# Fitting a minibinder to an adenine-specific DNA methyltransferase

How can a helical binder cover a greasy patch while satisfying the charges around it? This site, on a site-specific DNA-methyltransferase (adenine-specific), presents methionines, isoleucines and aromatic rings on strands and loops, alongside acidic residues and an arginine. Burying the nonpolar groups is rewarding, but stripping water from an unpaired charge is costly.

Target sequence: MDVNDTVDAVGFDFIQAPTVECKYFIDDKKGQLELGRGTKDCVIKIEKFESKIISRKPLEFANLETLSMVMLDYDFNGEAFDLDEVFYAEELKKNGYEVRFAEDKVKRQIMVIYIDIFGNEKREIKILSDFNGKRKKVLEK

The starting minibinder, 76 residues long: MLRRRYGGREVDERALRRREREMPPEAVEELYAILDGAGDDDDEIAARLAELRRRSPRDWRYVFAAAYAVIGWRPR

A model of the two together, with the target as the first chain:
């Protein structure tokens, strides 16, 4: 039984923004090919995601599974979101919940919208300098 | 850019065509049914999207993103 069946069987419509915790960093390719050439990727690593509506049933492994999609506007004008790219749950799960896009797509600022399986949303605005975290260098990834 | 009306709501036709190319045919049909049936009634759009989510979560994801892109619809 999937998460959608469980939630719909309980029958609730409580609108609350989900919570999300992420790390933001630049990922260079192995072999040090990033000598300023725009081969770098921005990475959003989603560490935690919690849909407020799902709390009627304990879902020990399901917090990240309540994330349905991540929508991006790579040149957010501060007023209207213009969808440039969407990453659906299947892709997110397969990629270890990492949202990855070329650094050179980012203009002044981006809007990132996290949508849970009920359509509730959490928004954030990021600029390139926010991607200042560090990926672990232990060569595990 | 030419604007079209679906049930009395303005639609960004360029965004619509872009979303259509990325959607399965069934999801496209569901999008048009919602646009035509709900008109400019945001509560009706929300109700139809919730019903679609229950019936076909996969189609719902495509239609939700399309509604967001095409008419600027936002959940409340």
């Amino acid at each position: 039984m999937d998460v959608n069946d469980t939630v719909d069987a309980v029958g609730f419509d409580f609108i609350q923004a989900p919570t999300v915790e992420c790390k933001y960093f630049i990922d260079d390719k192995k072999g040090q090919l990033e000598l300023g050439r725009g081969t770098k990727d921005c990475v959003i690593k989603i560490e935690k995601f919690e849909s407020k509506i799902i709390s009627r049933k304990p879902l020990e492994f399901a917090n990240l599974e309540t994330l349905s999609m991540v929508m991006l506007d790579y040149d957010f004008n501060g007023e209207a979101f213009d969808l440039d790219e969407v990453f659906y749950a299947e892709e997110l799960k397969k990629n270890g919940y990492e949202v990855r896009f070329a650094e050179d797509k980012v203009k002044r600022q981006i809007m990132v919208i996290y949508i849970d399986i009920f359509g509730n949303e959490k928004r954030e605005i990021k600029i390139l300098s926010d991607f200042n975290g560090k990926r672990k260098k232990v060569l595990e990834k | 850019m030419l604007r079209r009306r679906y049930g009395g709501r303005e639609v960004d036709e360029r965004a619509l065509r872009r979303r259509e190319r990325e959607m399965p045919p069934e999801a496209v049909e569901e999008l048009y049914a919602i646009l035509d049936g709900a008109g400019d009634d945001d509560d009706e759009i929300a109700a139809r999207l919730a019903e679609l989510r229950r019936r076909s979560p996969r189609d719902w994801r495509y239609v939700f993103a399309a509604a967001y892109a095409v008419i600027g619809w936002r959940p409340r």

All structures here are computational estimates, as is every gain, loss or tie; none is measured. Each mutant is made from the working design, the best so far, and compared with it.

## 1. Y62R

Y62R is computed to be strongly unfavorable. Tyr62, on the binder's helix 4, rests against target Tyr88, whereas the mutant cannot be placed reliably. Losing the ring, or adding a positive charge beside the binder's Arg61, may be responsible.

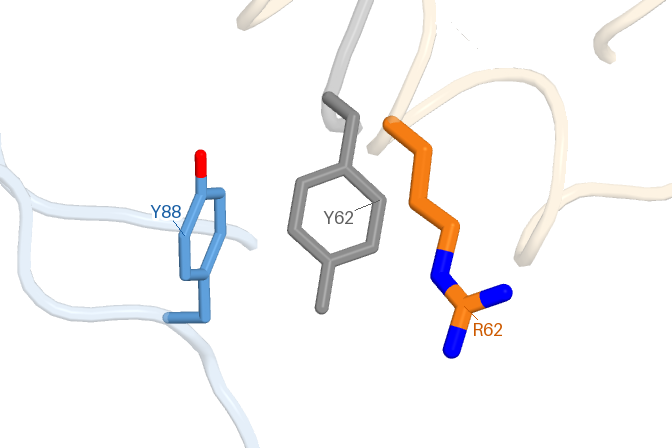
Y62R on the earlier pose near target Tyr88, with the old side chain gray, the new one orange and target residues blue. These views use one predicted model apiece and draw its polar contacts as dashes; the discussion ignores those that don't recur across predictions.

## 2. R58E

R58E brings a predicted gain and joins the working design. Neither residue at this helix 4 position holds a contact with the target. Elsewhere, binder Arg61 now meets target Ser68, and binder Arg74 hydrogen-bonds to the backbone of target Phe81. The benefit may be indirect, perhaps through reduced repulsion within an arginine-rich binder.

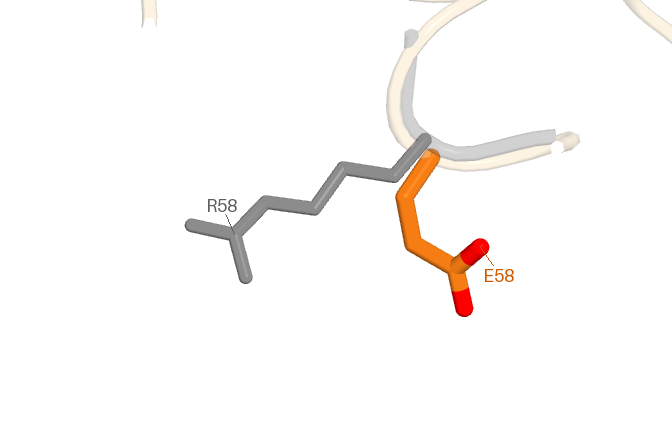
R58E, with no target residue close enough to draw.

## 3. R18N + P75R

R18N + P75R is far inferior by the score. Beforehand, Arg18 on helix 1 hydrogen-bonds to the backbone of target Asp84, and Pro75 in the terminal loop lies against target Glu121. The mutant has no dependable binding geometry, and neither mutation can be singled out.

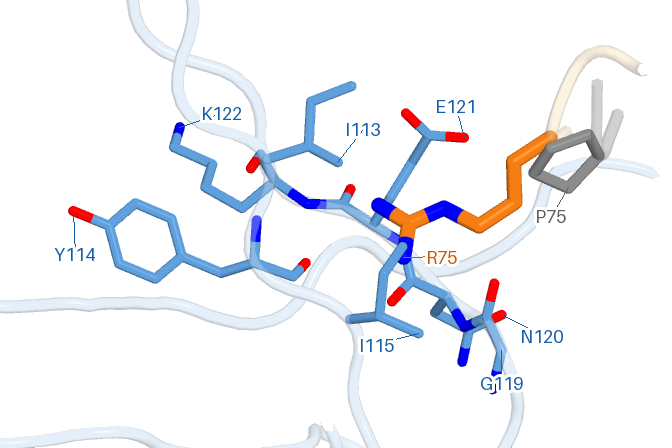
P75R on the earlier pose, near target Gly119, Asn120 and Glu121.

## 4. R61T + A65W

A large predicted loss follows R61T + A65W. On helix 4, Arg61 forms a salt bridge with target Glu90 and touches target Ser68, Met69, Tyr88 and Ala89, while Ala65 sits against the same tyrosine. The mutant's placement is uncertain. Threonine cannot supply the salt bridge, and tryptophan may be too bulky.

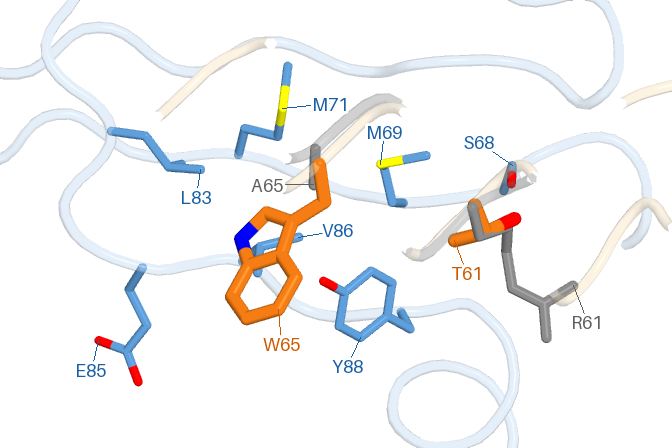
R61T + A65W on the earlier pose, near target Met69, Leu83 and Tyr88.

## 5. R61A + Y62R

R61A + Y62R is superior by the score, and both mutations are kept. The salt bridge to target Glu90 passes from binder position 61 to Arg62, and both new residues contact target Tyr88. Since Y62R alone is harmful in the starting design, Arg62 apparently depends on its neighbors: the removal of Arg61, the presence of Glu58, or both.

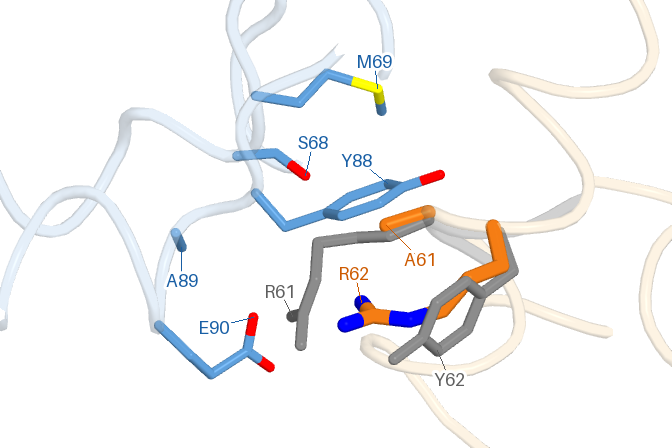
R61A + Y62R beside target Tyr88 and Glu90.

## 6. D12N + A67L

D12N + A67L is computed to be strongly favorable, and the pair is carried forward. Neither loop position 12 nor helix 4 position 67 steadily touches the target, before or after. Binder Arg18 and Arg53 gain hydrogen bonds to the backbones of target Asp84 and Ile117, respectively, while binder Arg19 loses a salt bridge to target Asp82. Direct contacts do not explain the gain, which might arise within the binder's fold.

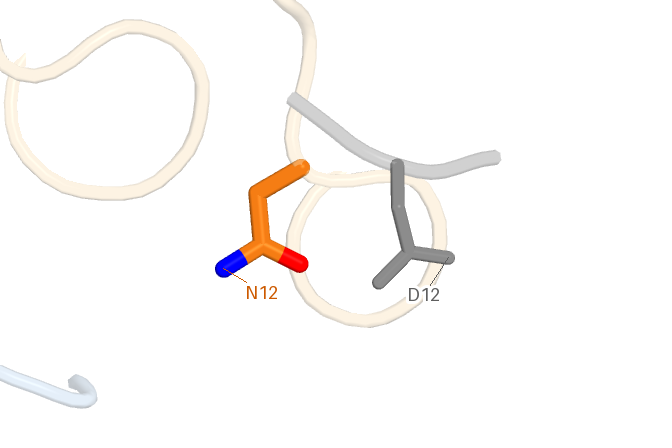
D12N, with the old binder laid onto the new pose and no target residue nearby.

## 7. A69F

A69F gives a large predicted loss. Ala69 on helix 4 touches target Leu83, and phenylalanine also reaches target Met71 and Phe81. However, binder Tyr68 loses target Phe81 and Ile113, and binder Trp60 loses target Met69. The new ring seems to make its contacts at the expense of existing packing.

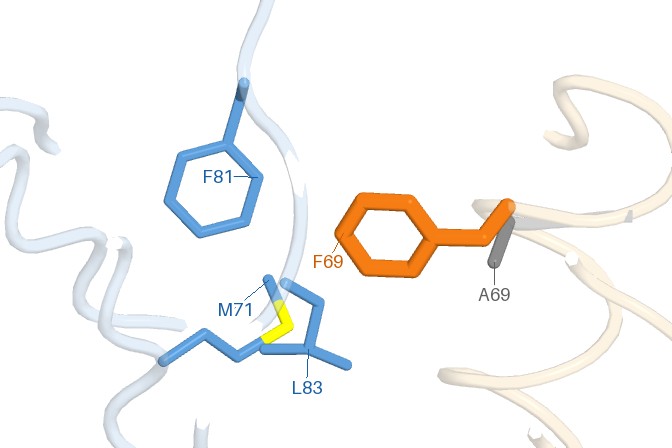
A69F on the new pose, among target Met71, Phe81 and Leu83.

## 8. F64L + Y68M

By the score, F64L + Y68M is far inferior. On helix 4, Phe64 covers target Met69, Ile115 and Gly119, of which leucine keeps only Met69. Methionine at 68 still touches target Met71 and Ile113, but gives up the tyrosine's contact with target Phe81 and its hydrogen bonds to target Glu121 and Arg123. Reduced coverage and the missing hydroxyl could both contribute.

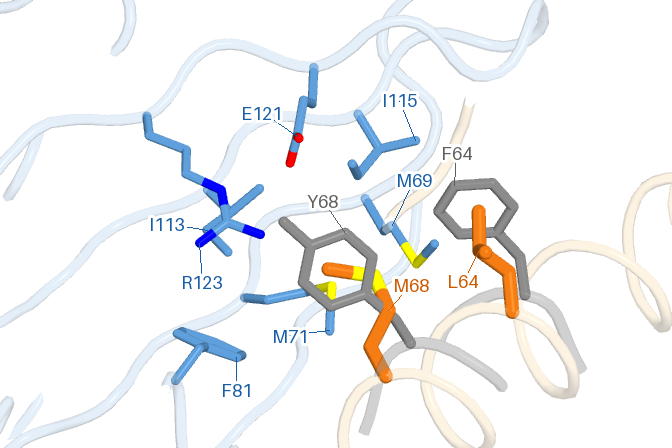
F64L + Y68M facing target Met69, Met71, Ile115, Glu121 and Arg123.

## 9. A61V

A61V is computed to be highly unfavorable. Valine keeps alanine's contact with target Tyr88 and adds target Met69, so the contacts offer no clear explanation. Its branched side chain may suit helix 4 poorly.

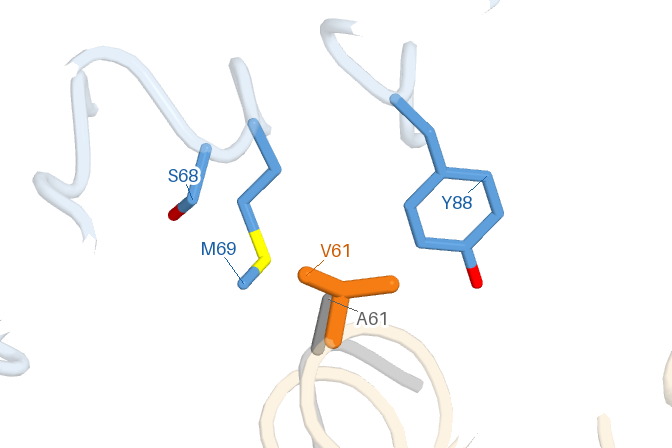
A61V near target Ser68, Met69 and Tyr88.

## 10. A65P

With A65P comes a large predicted loss. Ala65 only grazes the target, whereas proline presses on target Met69, Met71 and Val86. The binder shifts, and its Arg62 loses both target Tyr88 and Glu90. Proline lacks the backbone NH that a helix needs for hydrogen bonding and probably distorts helix 4.

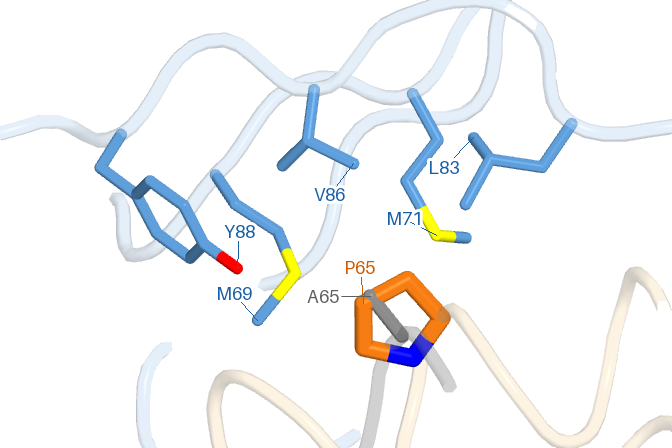
A65P near target Met69, Met71 and Val86.

## 11. R18H + R53L

R18H + R53L is inferior by the score. Arg18 on helix 1 and Arg53 on helix 3 hydrogen-bond to the target backbone at Asp84 and Ile117; their replacements merely brush those residues. Arginine's long reach toward backbone carbonyls may matter at either position.

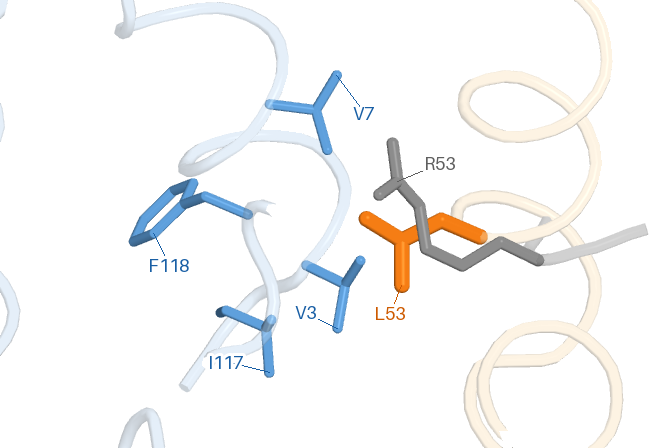
R53L near target Val7, Ile117 and Phe118.

## 12. R18V + R53L

R18V + R53L produces a large predicted loss. The same backbone hydrogen bonds disappear, Val18 makes no lasting contact, and Leu53 settles against target Val7. Because the previous mutant shares R53L, the steeper drop suggests that valine suits position 18 less well than histidine does.

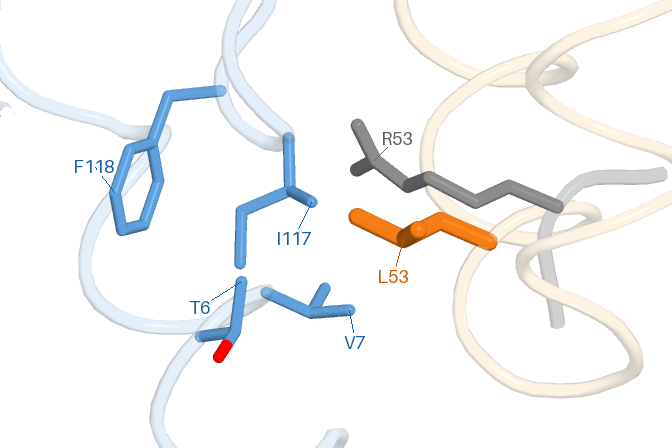
R53L near target Thr6, Val7, Ile117 and Phe118.

## 13. R18K + F64R

R18K + F64R is computed to be strongly unfavorable. Lys18 loses the hydrogen bond to target Asp84. Arg64 gives up target Met69 but bonds to the backbone of target Gly119 and pairs with target Glu121. Meanwhile, binder Arg74 and Arg62 lose their salt bridges to target Glu121 and Glu90. The new polar contacts may not repay those losses and the cost of putting charge on a nonpolar patch.

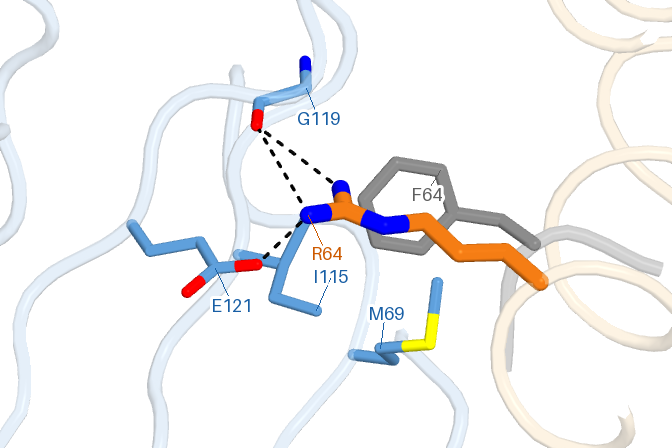
F64R among target Met69, Ile115, Gly119 and Glu121.

## 14. R19W + R62Y

The score rates R19W + R62Y far inferior. On helix 1, Trp19 lies against target Leu83 and Val86, which arginine only skims. Tyr62 keeps contact with target Tyr88 but cannot form the salt bridge to target Glu90. Either the added bulk or the lost charges could be responsible.

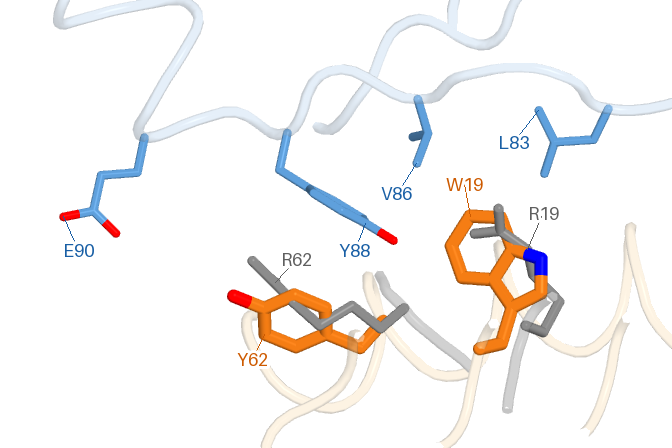
R19W + R62Y beside target Leu83, Val86, Tyr88 and Glu90.

## 15. R62Q + P75R

R62Q + P75R is computed to be about neutral, so the working design stays. Gln62 trades the salt bridge with target Glu90 for a hydrogen bond to target Tyr88. Where Pro75 hardly reaches target Gly119, Arg75 rests on it and hydrogen-bonds to target Asn120 and the Phe118 backbone. These new bonds may offset the lost charge pair.

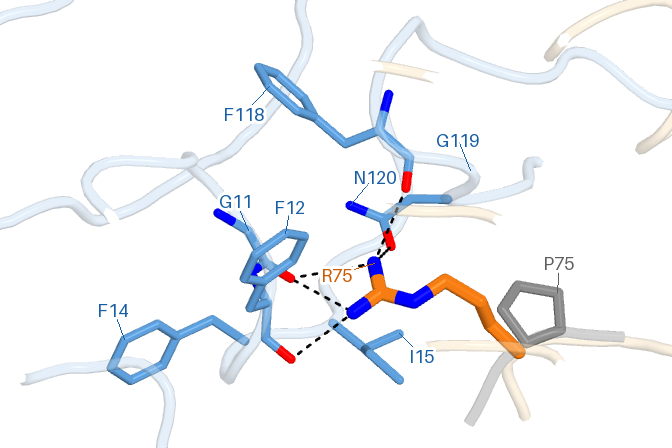
P75R near target Phe118, Gly119 and Asn120.

## 16. A65I

A65I leads to a large predicted loss. Ala65 lightly touches target Met69, Met71, Leu83 and Tyr88, and with isoleucine no convincing complex emerges. Together with the tryptophan and proline mutants, this suggests room for only a small, helix-friendly residue.

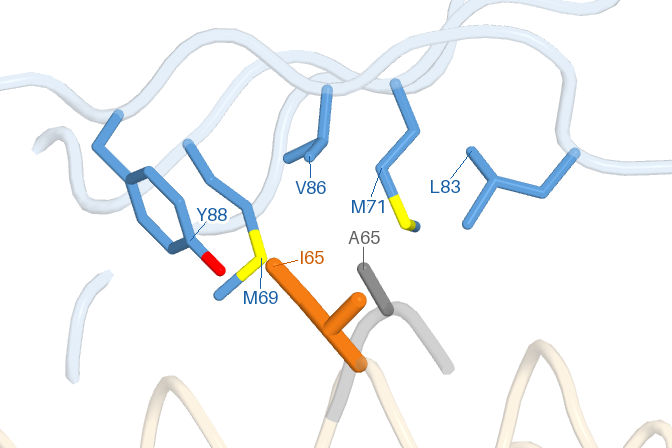
A65I on the earlier pose, near target Met69, Met71, Leu83 and Tyr88.

## What this target wants

The best design, reached with mutant 6, carries D12N + R58E + R61A + Y62R + A67L. It is far superior to the start by the score, and its interface is predicted with confidence.

Final sequence: MLRRRYGGREVNERALRRREREMPPEAVEELYAILDGAGDDDDEIAARLAELRRRSPEDWARVFAALYAVIGWRPR

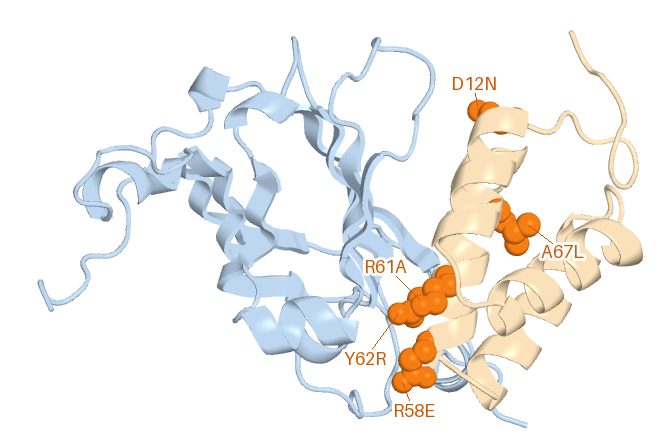
The final complex, with the target pale blue, the binder pale orange and side chains that differ from the start as orange spheres.

The predictions favor an aromatic face on binder helix 4. Trp60, never mutated here, covers target Met69, Ile117 and Phe118, while Phe64 covers target Met69 and Ile115. Tyr68 suits the site's mixed chemistry, lying on target Met71, Phe81 and Ile113 while hydrogen-bonding to target Glu121 and Arg123.

Around that core, they favor polar side chains with reach. Binder Arg18 and Arg53 engage the target backbone, and Arg74 pairs with target Glu121. Arg62, with alanine beside it at 61, pairs with target Glu90, although Gln62 combined with Arg75 does about as well. Binder Glu58 and the Asn12 and Leu67 pair are favored without steady target contacts.

The predictions argue against replacing the binder's alanines at 61, 65 and 69 with bulky or branched residues, putting proline in helix 4, or giving up the rings at 64 and 68 together. An extra contact is a poor guide unless the surrounding ones survive.